Designing a minibinder against Oceanobacillus methylmalonyl-CoA epimerase

Target sequence: MDFCARTKATADDRTMSLPPKISHIAIAVRDLDRALPFYTEVLGLQVVSKEELLSEGVRIVHLKAENILIELLEPSHTNSPVHSYLNKYGEGLHHIAFETNDIEKVFMDLKAKDLPIVNEGVKKGARNSEILFIHPSATNGTLVEFCEYKGRREQ

Starting binder, 66 residues: GYDEIFKKMSKEELDSLATELVNFLSKSDDPKINFEARTVLNAIAEYREENYGPDDDWWPYYIVFV

Predicted starting complex, target first:
């Protein structure tokens, strides 16, 4: 039986649909090779995944920062929304994601509260996740994601 | 190209089309179709900026499903 602090804390919070935890902070960068050394060498963060999502036109690196991930996003072509972000704002913070253990319940709870959701259903994201975005009209223009990690998480 | 189509549409109609394109992108995993949908979305963004001025928070332009 696992009696770790995680088990005790989550047992009392199991009825809550919305998570108190940040999953990742996403940062738009022009070039992963130029951006990575600050995170890996100066901050000493471990790269935990690298992937390309062709459907979104982005290359992605995740780095572990204790209990959250730093998500670096590089556009793989000029139609990528990350390329568009870089053109308008330059490099920097793109979105923040909150982790949930039941993204379908989050979806239904948000719809029941009449909160606008960008996705009409959950979508697959990086690292075998399921994700949804809140429409930024509800967040004062901040891109906010909810995600549920479905695959093996690296520790 | 797209200017001839967009000039026949109201701002509200363009914004509705952009919303529909983002909704499509939220459901599609096809890189080729998504590239084309983004081409149209980017053209709408350019048309809006040229005809309605800059828009600091036009979210359809840079939302990415990751």

The site on the epimerase combined nonpolar strand residues (Val58, Leu73, Phe133, Leu143), a helix bearing Tyr85, Lys88 and Tyr89, and a largely polar stretch from Val118 to Lys123. The binder met it with its second, third and fourth helices and its tail. Every structure and effect described here was predicted, and none was measured. Substitutions always refer to the binder, and each step was compared with the working design, the best found up to then.

Step 1 combined Asp56→Lys, Tyr62→Ser and Phe65→Tyr. On the target, the aspartate's backbone had bonded to Tyr89, the tyrosine had lain against Tyr85, Tyr89 and Leu143, and the phenylalanine against Val118 and Phe133. In silico, the set lowered affinity sharply and was dropped. No reliable pose emerged, although serine plausibly left a gap where a ring had been.

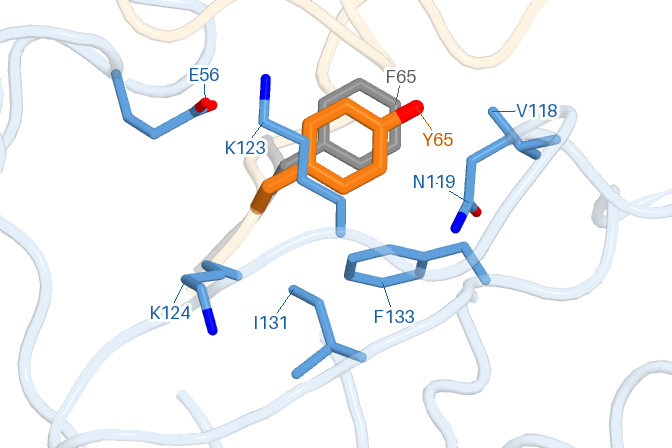
Phe65→Tyr near target Glu56, Val118 and Phe133, with the old side chain gray, the new one orange and target residues blue. Each close-up shows one of several predicted models, with close polar atoms joined by dashes; only those that persist from model to model count as bonds in the text.

Step 2 made Phe35→Tyr, Tyr62→His and Ile63→Leu. The old residues had touched, respectively, the target's His77 and Asn79, its Tyr85 and Tyr89, and its Val118, Phe133 and Leu143. If tested, this variant was expected to finish behind the working design. Binder positions 35 and 63 kept their partners, while the histidine hydrogen-bonded to target Ser84 but lost Tyr89 and Leu143. A smaller, more polar ring probably suited that surface less well.

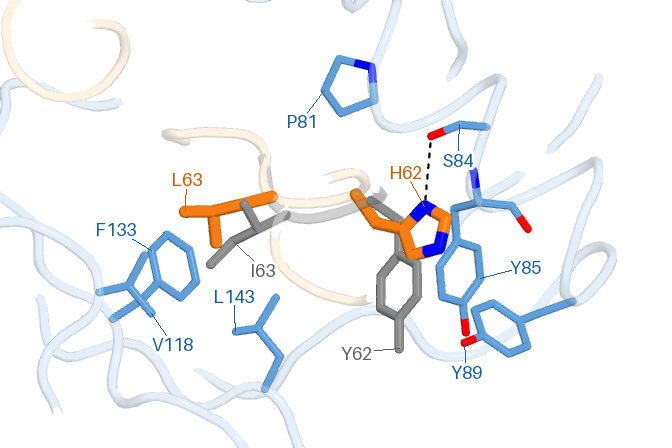
Tyr62→His and Ile63→Leu with target Tyr85, Tyr89 and Phe133.

Step 3 tried Ser26→Tyr, Ser28→Gln and Trp59→Glu. The serines had contacted target Asn119 and Lys123, and the tryptophan had covered target Val118, His135 and Pro136. When modeled, the complex was greatly destabilized. The binder could not be placed with confidence, but putting a charge on a largely nonpolar patch was one possible cause.

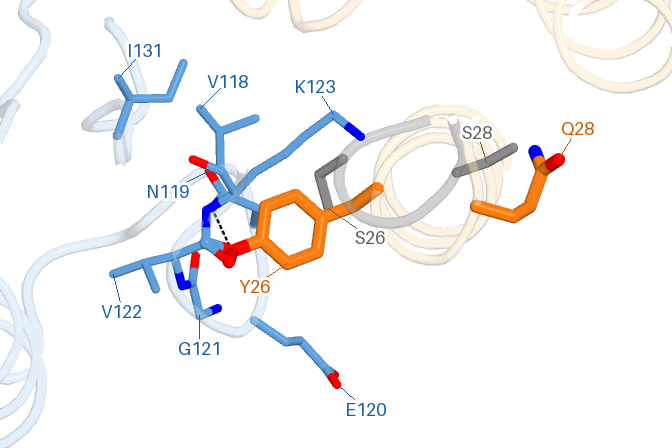
Ser26→Tyr and Ser28→Gln beside target Asn119, Glu120 and Lys123.

Step 4 introduced Ser26→Asp, Asn42→Phe and Tyr62→Phe. The serine had rested on target Asn119, the asparagine had grazed Thr78, Asn79 and Ser84, and the tyrosine had met Tyr85 and Tyr89. Together they pushed predicted binding far downward. There was no trustworthy pose to show which substitution was responsible, and the starting design stayed.

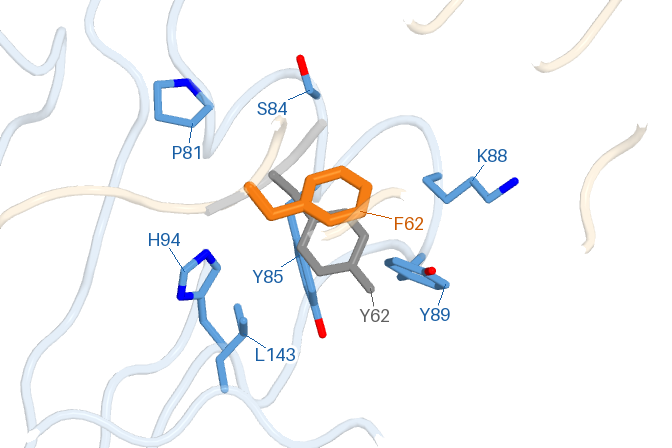
Tyr62→Phe among target Tyr85, Tyr89 and His94.

Step 5 paired Asn23→Lys with Phe35→Tyr. The asparagine had hydrogen-bonded to target Glu120, and the phenylalanine had leaned on target His77 and Asn79. The pair merited a look because it improved predicted binding, and it entered the working design. The tyrosine kept the same contacts, the lysine only skimmed target Val118 and Glu120, and binder Ser26 gained a hydrogen bond to the Glu120 backbone. That bond, or a positive charge near the glutamate, may have helped.

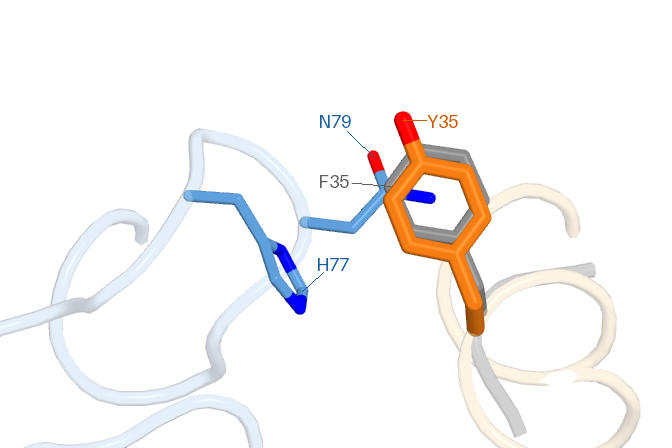
Phe35→Tyr beside target His77 and Asn79.

Step 6 made Trp59→Ser and Val64→Ile. The tryptophan had covered target Val118, His135 and Pro136, and the valine had sat among target Glu56, Val58, Pro81 and Val82. The predicted call was reduced binding. Serine merely brushed the target's Pro136, and isoleucine lost its Val82, so both may have cost packing.

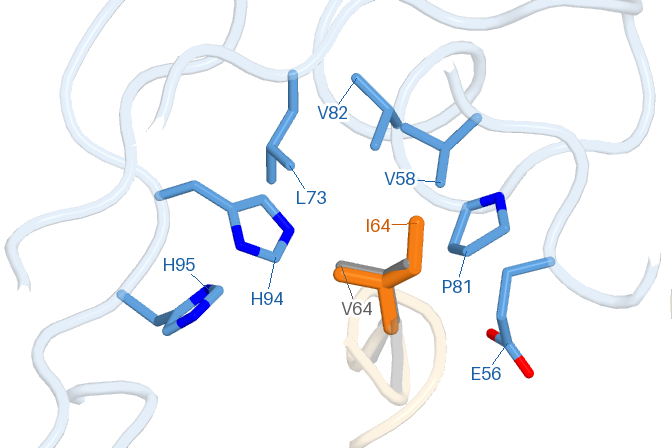
Val64→Ile among target Val58, Pro81 and Val82.

Step 7 joined Asp57→His, at a position without a steady partner, to Tyr62→Gln, where the ring had lain along target Ser84, Tyr85, Lys88 and Tyr89. In silico, the pair lowered affinity. Histidine hardly reached the target, while glutamine hydrogen-bonded to its Tyr89 but gave up Ser84 and Lys88. The new bond apparently could not replace a ring's broad contact.

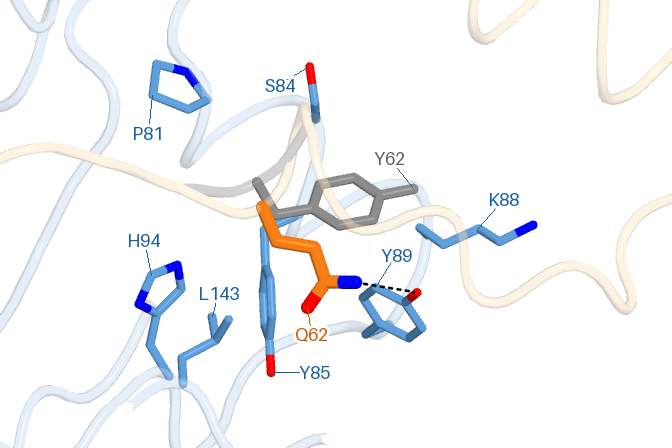
Tyr62→Gln with target Ser84, Tyr85, Lys88 and Tyr89.

Step 8 tried Arg38→Trp and Val64→Tyr. The arginine had formed a salt bridge with target Glu56, and the valine had nestled by target Val58, Pro81 and Val82. In a test, this variant was expected to trail the working design by far. The pose shifted: tryptophan spread across the surface, tyrosine made only glancing contact, and binder Leu25, Ser26 and Ser28 lost their hydrogen bonds to target Glu120 and Lys123. Tyrosine was probably too large for the valine's pocket.

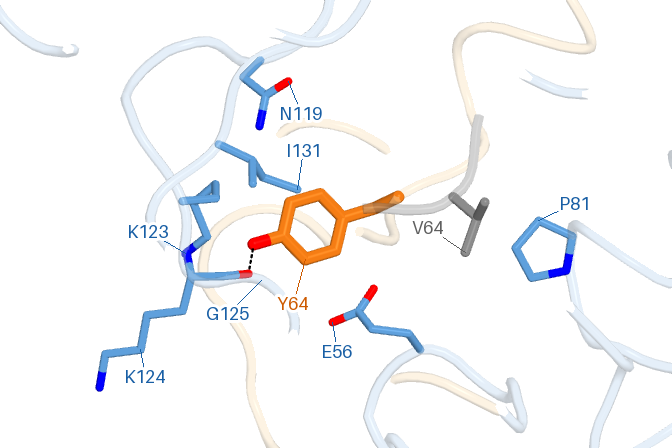
Val64→Tyr near target Glu56, Pro81 and Lys123.

Step 9 combined Ser26→Gln and Tyr62→Gln. The serine had bonded to the backbone of target Glu120, and the tyrosine had lined the target's Tyr85 helix. The modeled complex was strongly destabilized. Binder Gln26 found other hydrogen bonds, but neighboring Lys27 lost its salt bridge to target Glu120, and binder Gln62 lay against target Tyr89 alone. The loss exceeded that of step 7, suggesting an added cost from replacing the serine.

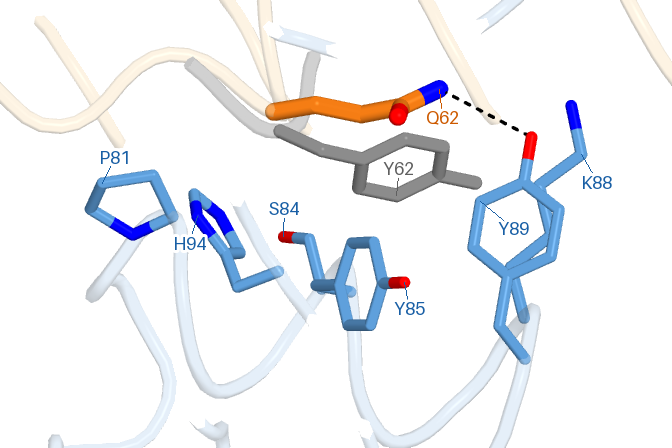
Tyr62→Gln near target Tyr85, Tyr89 and His94.

Step 10 introduced Arg38→Tyr, Asp57→Asn and Tyr62→Phe. The arginine had paired with target Glu56, the aspartate had lacked a partner, and the tyrosine had lined the same target helix. The set pushed predicted binding upward and was carried forward. Binder Tyr38 both hydrogen-bonded to and pressed against target Glu56, Phe62 kept the old ring's contacts, and binder Trp58 reached target Pro136 and Gly141. The hydroxyl at 62 thus seemed dispensable, pointing to the other substitutions as the trouble in step 4.

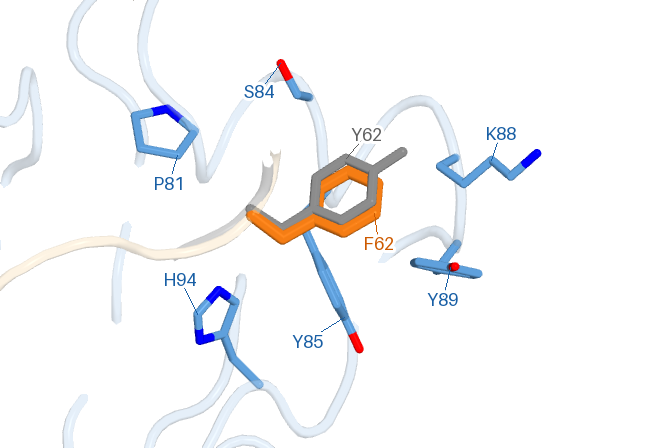
Tyr62→Phe alongside target Ser84, Tyr85, Lys88 and Tyr89.

Step 11 made Leu25→Gln, Ser26→Thr and Val64→Arg. The leucine's backbone had bonded to target Lys123, the serine to target Glu120, and the valine had occupied its pocket. The set was instructive because it severely impaired predicted binding. No dependable pose resulted, though a long, charged arginine was a likely misfit in a small, mostly nonpolar space.

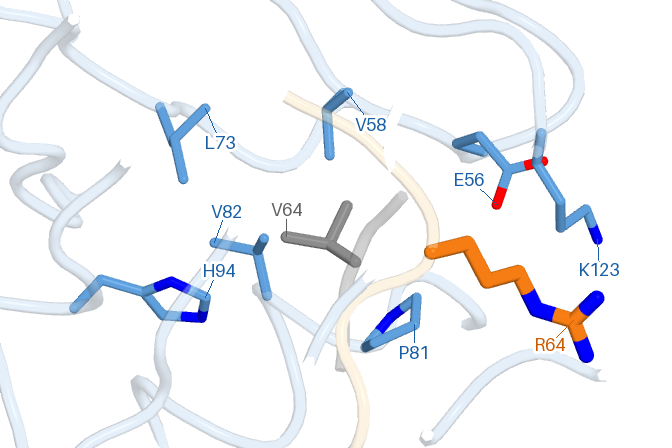
Val64→Arg with target Glu56, Val58 and Val82.

Step 12 tried Thr39→Ala, Trp59→Leu and Pro60→Tyr. The threonine had hydrogen-bonded to target Asn79, the tryptophan had covered Val118, His135 and Pro136, and the proline had made no lasting contact. The prediction called for enhanced binding, and all three were kept. Tyrosine took over the tryptophan's patch, leucine settled against target Tyr85, Tyr89 and Leu143, and binder Asn57 bonded to the backbone of target Ser137. Covering both patches probably outweighed the threonine's lost bond.

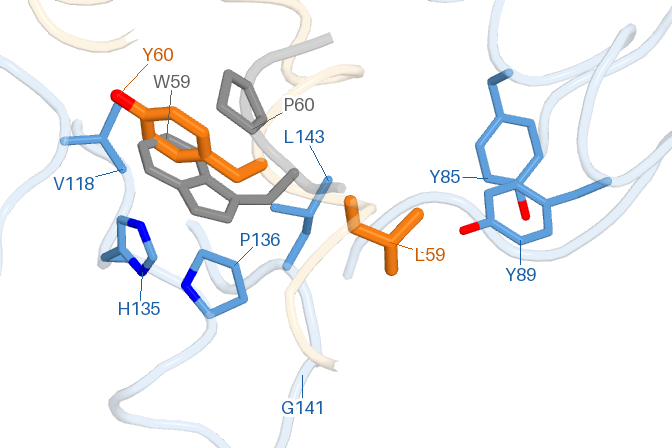
Trp59→Leu and Pro60→Tyr with target Tyr85, His135, Pro136 and Leu143.

Step 13 combined Phe6→Val, Lys27→Arg and Val64→Ala. The phenylalanine had no steady target contact, the lysine had paired with target Glu120, and the valine had filled its pocket. In silico, affinity was essentially unaltered, so the working design stood. Arginine preserved the salt bridge, and alanine touched the pocket only lightly, suggesting that underfilling it was tolerable.

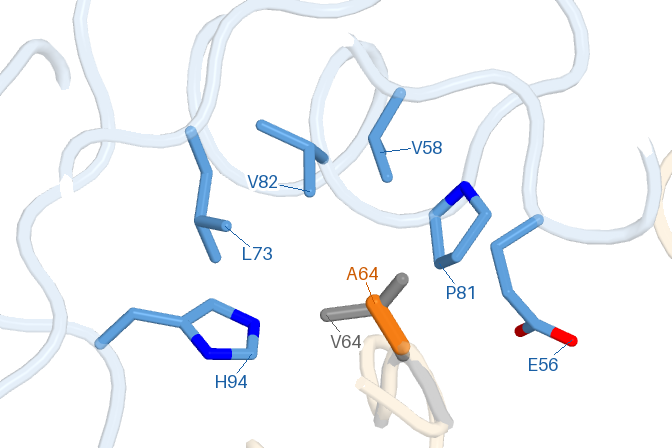
Val64→Ala among target Glu56, Pro81 and Val82.

Step 14 repeated Phe6→Val and Lys27→Arg, now with Glu49→Asp, where the glutamate had formed a salt bridge to target Lys88. If tested, the variant was expected to come out about level with the working design, and it was not adopted. Both salt bridges survived, so side-chain length seemed to matter little at either.

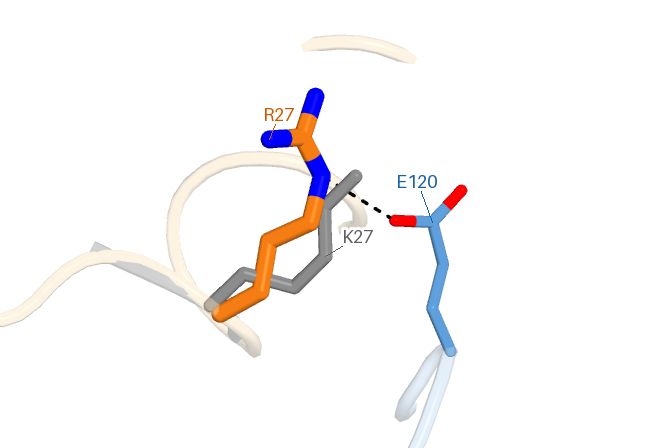
Lys27→Arg beside target Glu120.

Step 15 paired Asp56→Pro with Val64→Ala. The aspartate had only grazed target Gly141, while the valine had met Glu56, Val58, Pro81 and Val82. When modeled, the complex was about as stable as before, and neither was kept. Proline stayed peripheral and alanine again sat loosely, consistent with a pocket that accepted a smaller occupant.

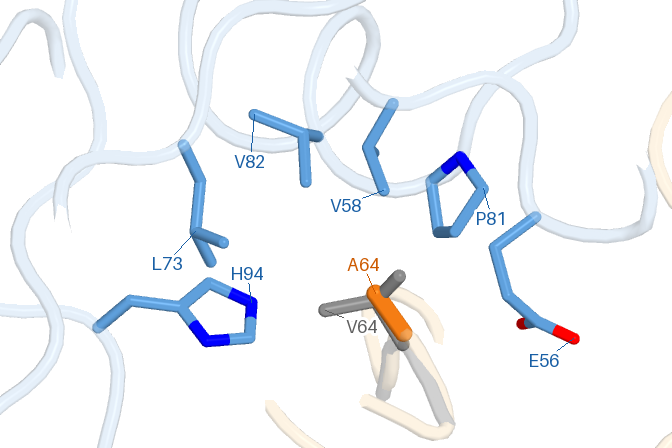
Val64→Ala near target Val58, Val82 and His94.

Step 16 made Ala45→Ile and Ile63→Val. The alanine had no steady partner, and the isoleucine had rested on target Val118, Phe133 and Leu143. The pair pushed predicted binding downward. Binder position 45 remained out of contact, valine fell short of target Leu143, and binder Asn57 slipped off target Pro136. Thinner packing was a possible cause, although step 10 had improved despite losing the same Leu143 contact.

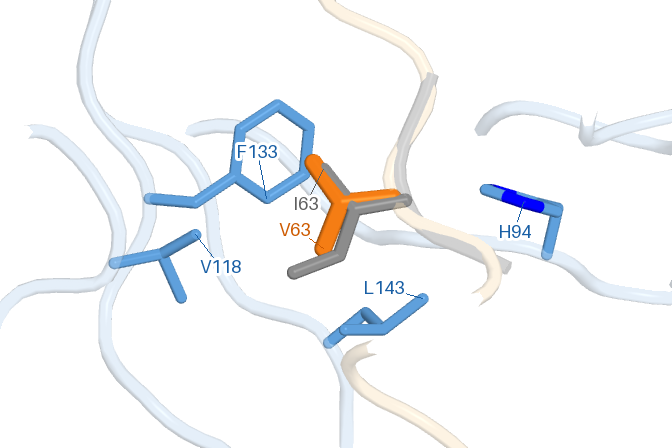
Ile63→Val with target Val118, Phe133 and Leu143.

Step 17 tried Ile33→Glu and Trp58→Tyr. The isoleucine had made no regular contact, and the tryptophan had leaned on target Lys88. The pair deserved attention because it improved predicted binding, and it was retained. Glutamate found no partner, while tyrosine lay against target Tyr89. Elsewhere, binder Tyr35 gained a hydrogen bond to the backbone of target Leu54, and binder Asn42 traded hydrogen bonds for packing on target Ser84. These mixed changes did not clearly explain the gain.

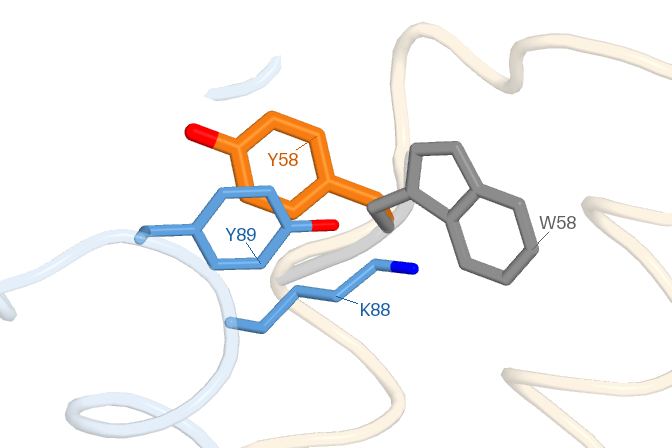
Trp58→Tyr beside target Lys88 and Tyr89.

The best design gathered the substitutions of steps 5, 10, 12 and 17. Its interface was modeled with confidence, and it was predicted to bind far better than the start.

Final binder: GYDEIFKKMSKEELDSLATELVKFLSKSDDPKENYEAYAVLNAIAEYREENYGPDDNYLYYFIVFV

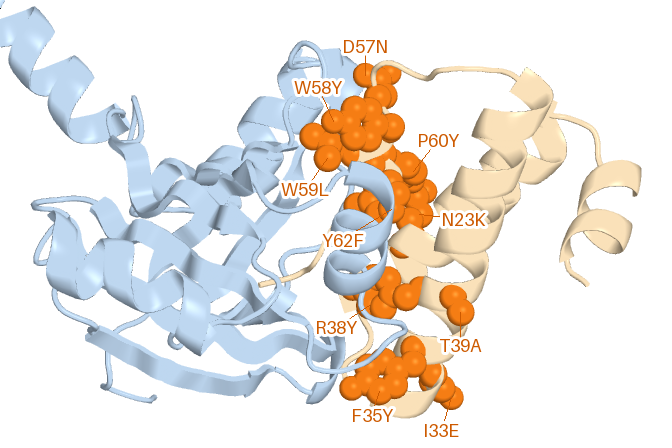
The final complex, with the target pale blue, the binder pale orange and side chains that differ from the start as orange spheres.

The predictions favored a hydrophobic fourth helix and tail. Binder Tyr58, Leu59 and Phe62 covered the target's Tyr85 and Tyr89, while binder Tyr60 covered its Val118, His135 and Pro136. Binder Ile63 and Phe65 met target Phe133, and binder Val66 met target Leu53, Ile60 and Leu73. Position 62 did best with phenylalanine or tyrosine, 63 with isoleucine, and 64 with valine or alanine. Around this core, the favored binder had tyrosines at 35 and 38 that both packed and hydrogen-bonded, a small serine at 26, a positive charge at 27 for target Glu120, and negative charges at 29 and 49 for target Lys123 and Lys88.

The predictions disfavored serine or glutamate at binder position 59, smaller polar residues at 62, anything larger than valine at 64, and every replacement tried for Ser26. Because substitutions always came in groups, each of these preferences remained an inference.